User: The target is a peptidylprolyl isomerase: MGVTKTTHSEGTGAQPKQGDTVTIEYTGFLNDPSAPNQKGKQFDSSVGRGDFQTKIGVGQVIQGWDEGVPTMKVGEKATLYITSDYGYGARGFGNVIPPNSDLIFDVHLKNVR

The starting minibinder is: DFEYYYKEALKILREMLEEEEDEPLKEELRKLIKKAKKVGKEGGNPFSLMNIVAQAKRLEKRYKELRAAQ

All structures and binding outcomes here are computed, not measured.

True or false: the Y5E/L49R/E60Q mutant binds about as well as the starting design.

Expert: False; it is predicted to bind far worse. Binder Tyr5 rests against target Phe93 and Val96, whereas Glu5 keeps only Phe93. Binder positions 49 and 60 lose their faint contacts. Charges near this hydrophobic patch may be unfavorable, but the substitutions' effects cannot be separated.

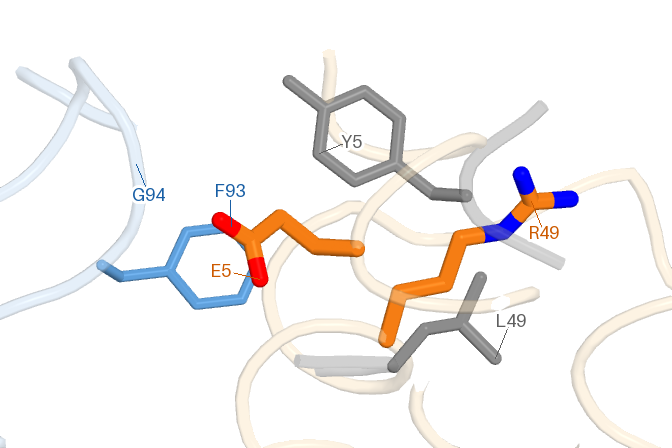
Y5E and L49R near target Phe93 and Gly94, with old side chains gray, new ones orange and target residues blue. Throughout, dashed lines are the polar contacts of just the one model drawn; the text counts only contacts that most of the models share.

User: How would you characterise Y5E/P46L/L49R?

Expert: Predicted binding is greatly impaired. The binder shifts: Leu46 meets target Asp44 and Val96 instead of Arg49, Glu5 only grazes the target, and binder Arg49 finds no stable partner. Binder Tyr4 also loses its hydrogen bonds to target Asn95.

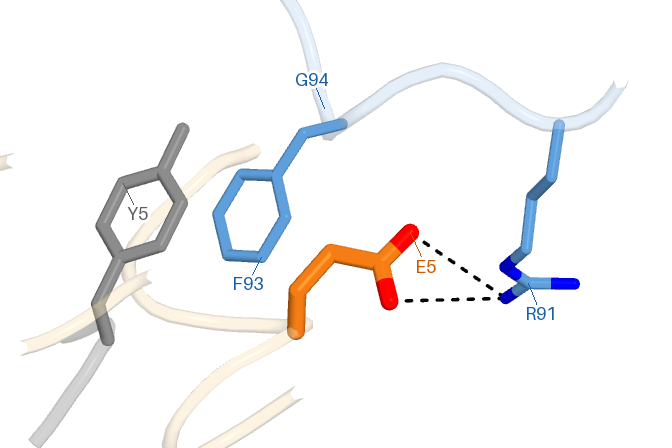
Y5E near target Arg91, Phe93 and Gly94.

User: Should I12Q/A54V enhance or reduce affinity?

Expert: It is expected to reduce it. Binder Ile12 lies against target Arg91 and Phe93, which polar Gln12 only brushes. Binder Val54 adds target Val61 and Tyr88 to alanine's contact with Ile62, but binder Lys57 loses Tyr88, so the added bulk may simply trade one contact for another.

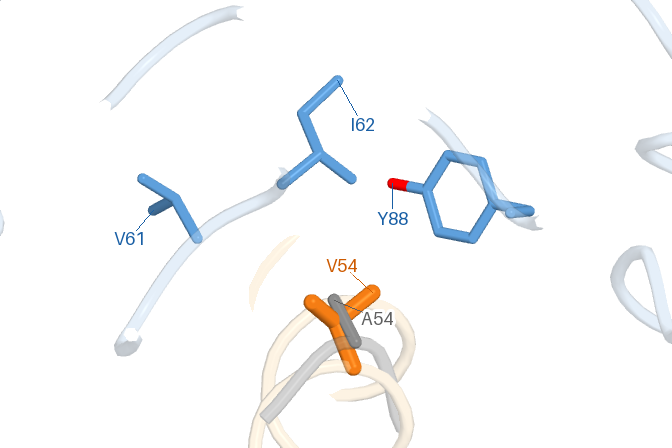
A54V near target Val61, Ile62 and Tyr88.

User: Is M50W/A54V an upgrade?

Expert: No, it is a large predicted downgrade. Binder Met50 sits among target Phe43, Tyr88, Phe93 and Ile97. Tryptophan adds target Val96 and valine again reaches Tyr88, but binder Ala9 and Glu19 lose their partners. Two larger side chains may hold the first helix away.

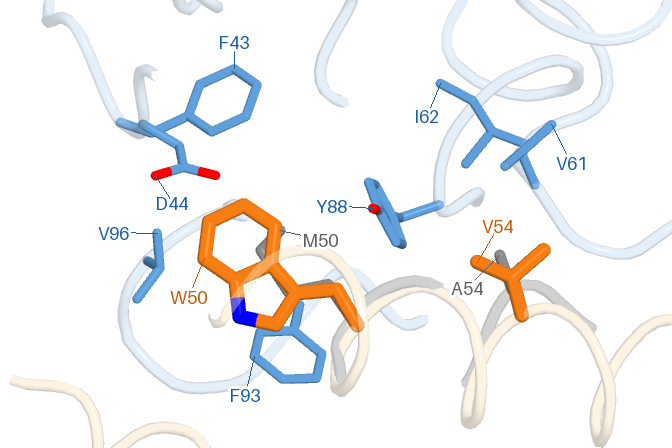
M50W and A54V near target Phe43, Ile62, Tyr88 and Phe93.

User: Is E19V/R58E likely to gain or lose affinity?

Expert: It is predicted to lose a great deal. Two salt bridges disappear: binder Glu19 to target Arg91, and binder Arg58 to target Asp66. Glu58 also lacks arginine's hydrogen bond to the target Val61 backbone and may repel Asp66.

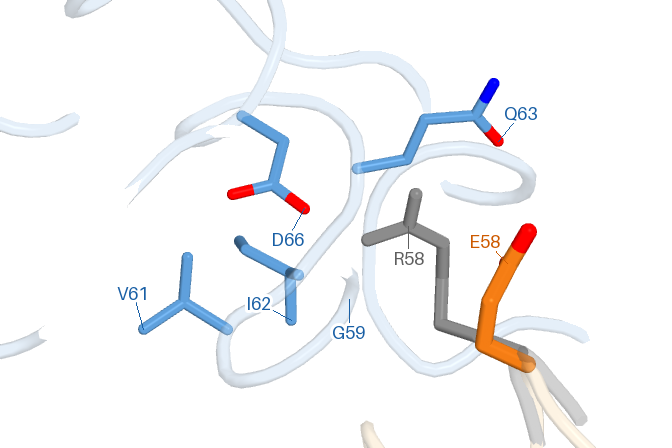
R58E near target Val61, Gln63 and Asp66.

User: True or false: E19L/V53E binds about as well as the best design so far.

Expert: False; modelled binding is far weaker. Binder Leu19 cannot form the salt bridge to target Arg91. Binder Glu53 still touches target Phe93, as valine does, but a carboxylate probably suits that aromatic ring poorly.

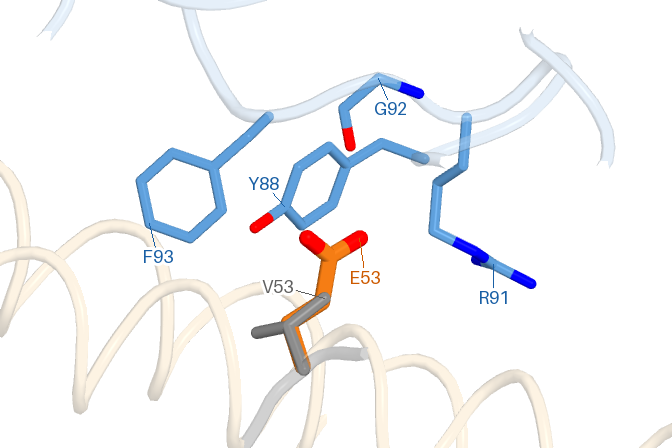
V53E near target Tyr88, Arg91 and Phe93.

User: What is the binding outcome of E27R/A56G?

Expert: Predicted binding improves, making this the best design so far and the base for further substitutions. Neither binder position, 27 in the second helix or 56 in the third, steadily touches the target before or after. Elsewhere, binder Gln55 gains a hydrogen bond to the target Gln60 backbone, and binder Glu60 a salt bridge to target Arg91. Glycine might let the helix settle differently, but direct contacts do not explain the gain.

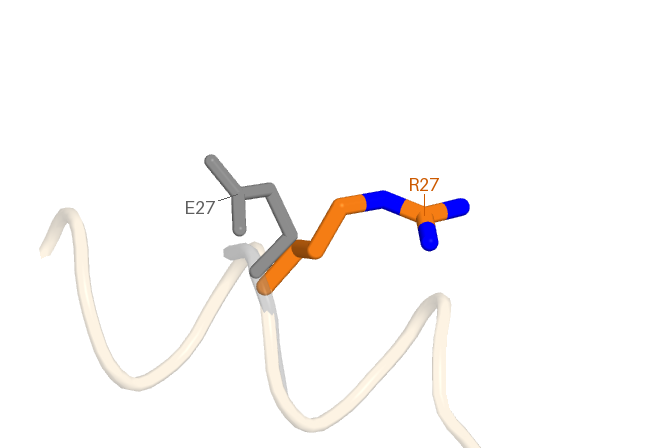
E27R, with no target residue close enough to be drawn.

User: Would E8I/N45E raise or lower affinity?

Expert: It is expected to do neither, so it is not kept. Binder Ile8 stays against target Phe93 and Gly94 without glutamate's hydrogen bond, and Glu45 loses asparagine's bond to target Arg49. New hydrogen bonds from binder Tyr5 and Met50 may compensate.

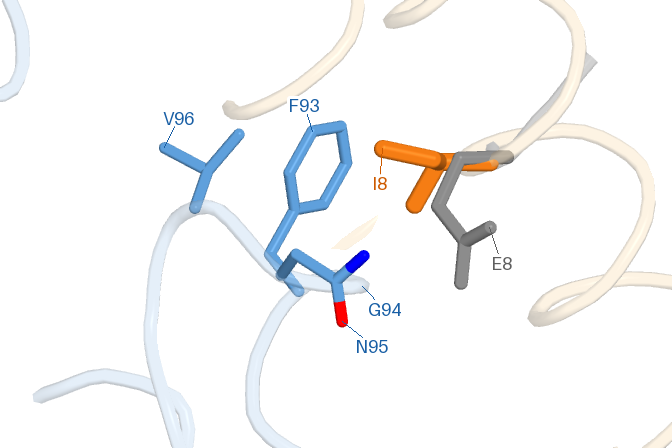
E8I near target Phe93, Gly94 and Asn95.

User: Is A54K/Q55G a step up?

Expert: No, it is a large predicted step down. Binder Ala54 and Gln55 ordinarily meet target Ile62 and Gln60. Lysine may not fit, and a glycine beside binder Gly56 may weaken the helix, but the mutant cannot be placed reliably, so this is conjecture.

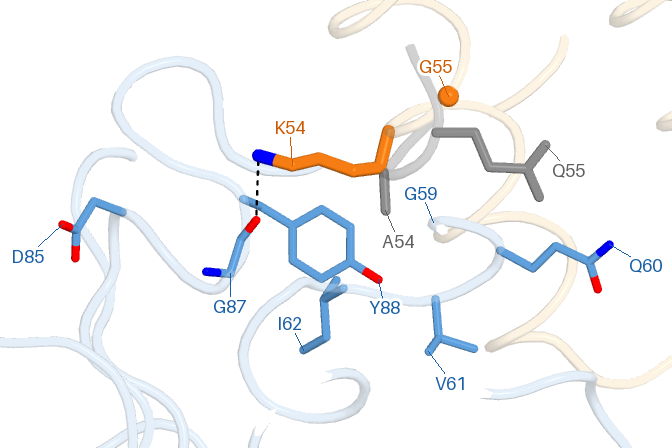
A54K and Q55G near target Gln60, Ile62 and Tyr88.

User: Does F47S/V53L stand to gain or lose affinity?

Expert: A loss is predicted. Binder Phe47 fills an aromatic pocket formed by target Tyr26, Phe52, Trp65 and Phe105. Serine instead hydrogen-bonds to target Tyr26, Asp44 and Arg49, probably poor compensation for a buried ring. Binder Leu53 keeps valine's contact with target Phe93.

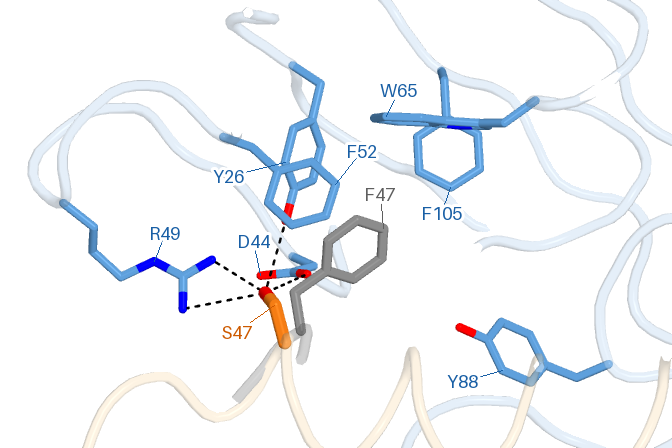
F47S near target Tyr26, Asp44, Arg49 and Trp65.

User: True or false: A9K/F47M roughly matches the best design so far.

Expert: False; it is predicted to bind far worse. Binder Met47 still occupies the aromatic pocket, but Lys9 loses alanine's contact with target Phe93. The binder shifts, and its Tyr4 leaves target Asn95. Position 9 may lack room for a long side chain.

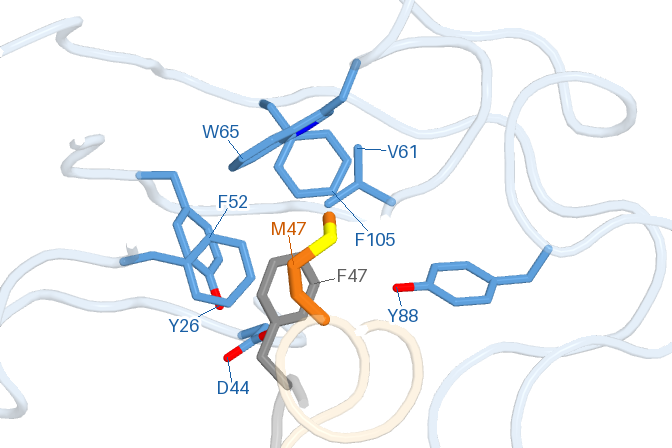
F47M near target Tyr26, Phe52, Trp65 and Phe105.

User: How does binding fare with A9Y/N45W?

Expert: It is predicted to be severely impaired. Large rings replace binder Ala9, beside target Phe93, and binder Asn45, which hydrogen-bonds to target Arg49. Crowding is plausible, but the mutant's position is too uncertain to assign new contacts.

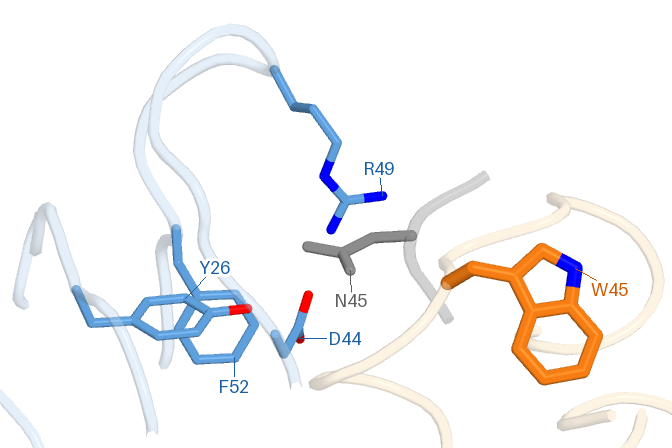
N45W near target Asp44, Arg49 and Phe52.

User: Is V53Q/R58D affinity-enhancing or affinity-reducing?

Expert: It is expected to be reducing. Binder Gln53 retains target Phe93 and adds a hydrogen bond to the Gly92 backbone, though binder Ile12 loses Phe93. Binder Asp58 gives up arginine's bonds to target Val61 and Asp66, again suggesting that an acid is unwelcome there.

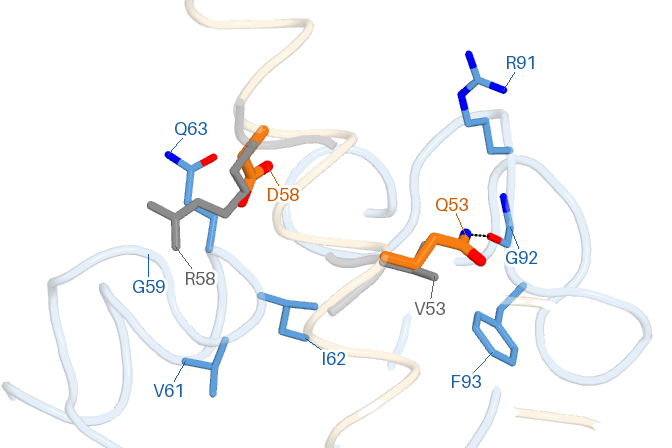
V53Q and R58D near target Val61, Gln63, Gly92 and Phe93.

User: Is N45K/V53A/K57M an upgrade?

Expert: Yes, it is a predicted upgrade, and all three substitutions carry forward. In the binder's loop, Lys45 replaces asparagine's bond to target Arg49 with hydrogen bonds to the Arg49 and Gly50 backbones, and leans on Phe52. Binder Ala53 still touches target Phe93. Binder Met57 loses lysine's bond to the target Asp85 backbone but lies against Tyr88 and Arg91. Longer reach at 45 and nonpolar packing at 57 may help, though no substitution earns the credit alone.

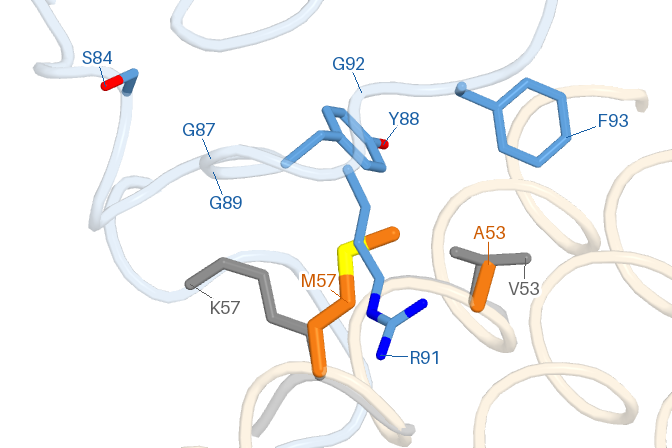
V53A and K57M near target Tyr88, Arg91 and Phe93.

User: Would E19L/K35H gain or lose affinity?

Expert: Probably neither; predicted affinity holds, and the pair is not kept. Binder position 35 makes no lasting contact either way, while Leu19 loses the salt bridge to target Arg91. That bridge seems dispensable here, pointing to R58E and V53E as the likelier causes of the earlier losses involving position 19.

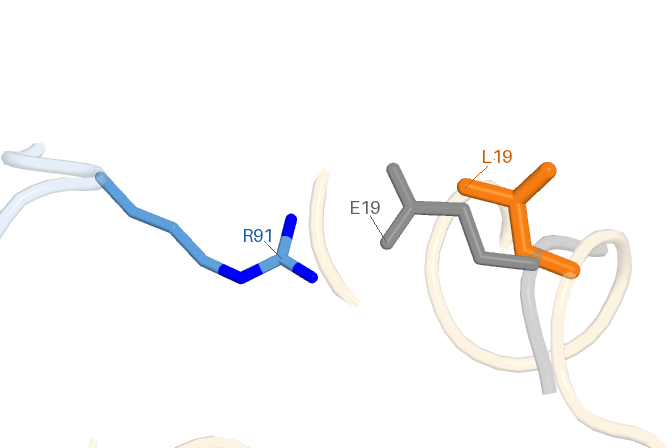
E19L near target Arg91.

User: True or false: A9L/E15N/L49W binds about as well as the best design so far.

Expert: False; computed binding is far worse. Binder Leu9 still meets target Phe93, and positions 15 and 49 still only skim target Arg91 and Phe93. However, binder Lys45 and Asn51 each lose a hydrogen bond to the target backbone. Extra bulk near Phe93 may disturb the fit, though the contacts explain the size of the drop poorly.

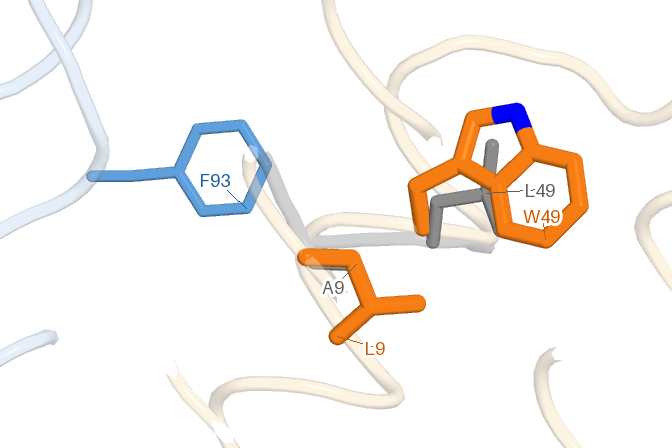
A9L and L49W near target Phe93.

User: Which design is best overall?

Expert: The one carrying E27R, N45K, V53A, A56G and K57M, which has a confidently modelled interface and is predicted to bind far better than the start.

Its sequence is: DFEYYYKEALKILREMLEEEEDEPLKRELRKLIKKAKKVGKEGGKPFSLMNIAAQGMRLEKRYKELRAAQ

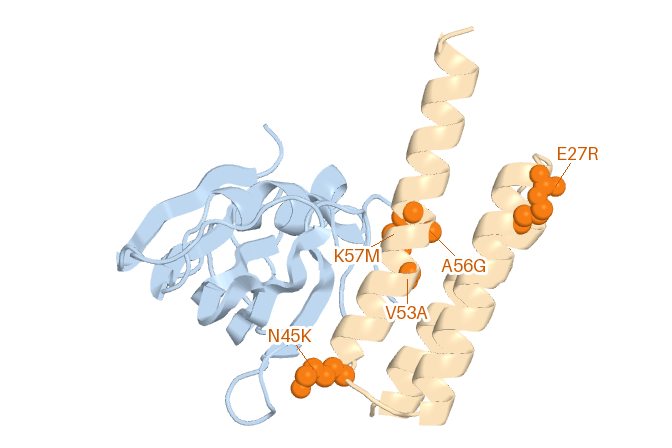
The final complex, with the target pale blue, the binder pale orange and the substituted side chains as orange spheres.

User: What does this target want from a binder?

Expert: The predictions favor a helix with hydrophobic anchors: binder Phe47 in the aromatic pocket, Met50 among target Phe43, Tyr88, Phe93 and Ile97, and Met57 against target Tyr88. Basic residues flank them, with binder Lys45 reaching the target backbone and Arg58 pairing with target Asp66.

They also favor enclosing target Phe93 with binder Tyr5, Ile12 and small alanines at 9 and 53, while keeping Ala54 beside target Ile62. They disfavor bulk at binder positions 9, 50 and 54, arginine or tryptophan at 49, acids at 5, 53 and 58, and losing the ring at 47. Because every mutant combines substitutions, these single-position preferences remain inferences.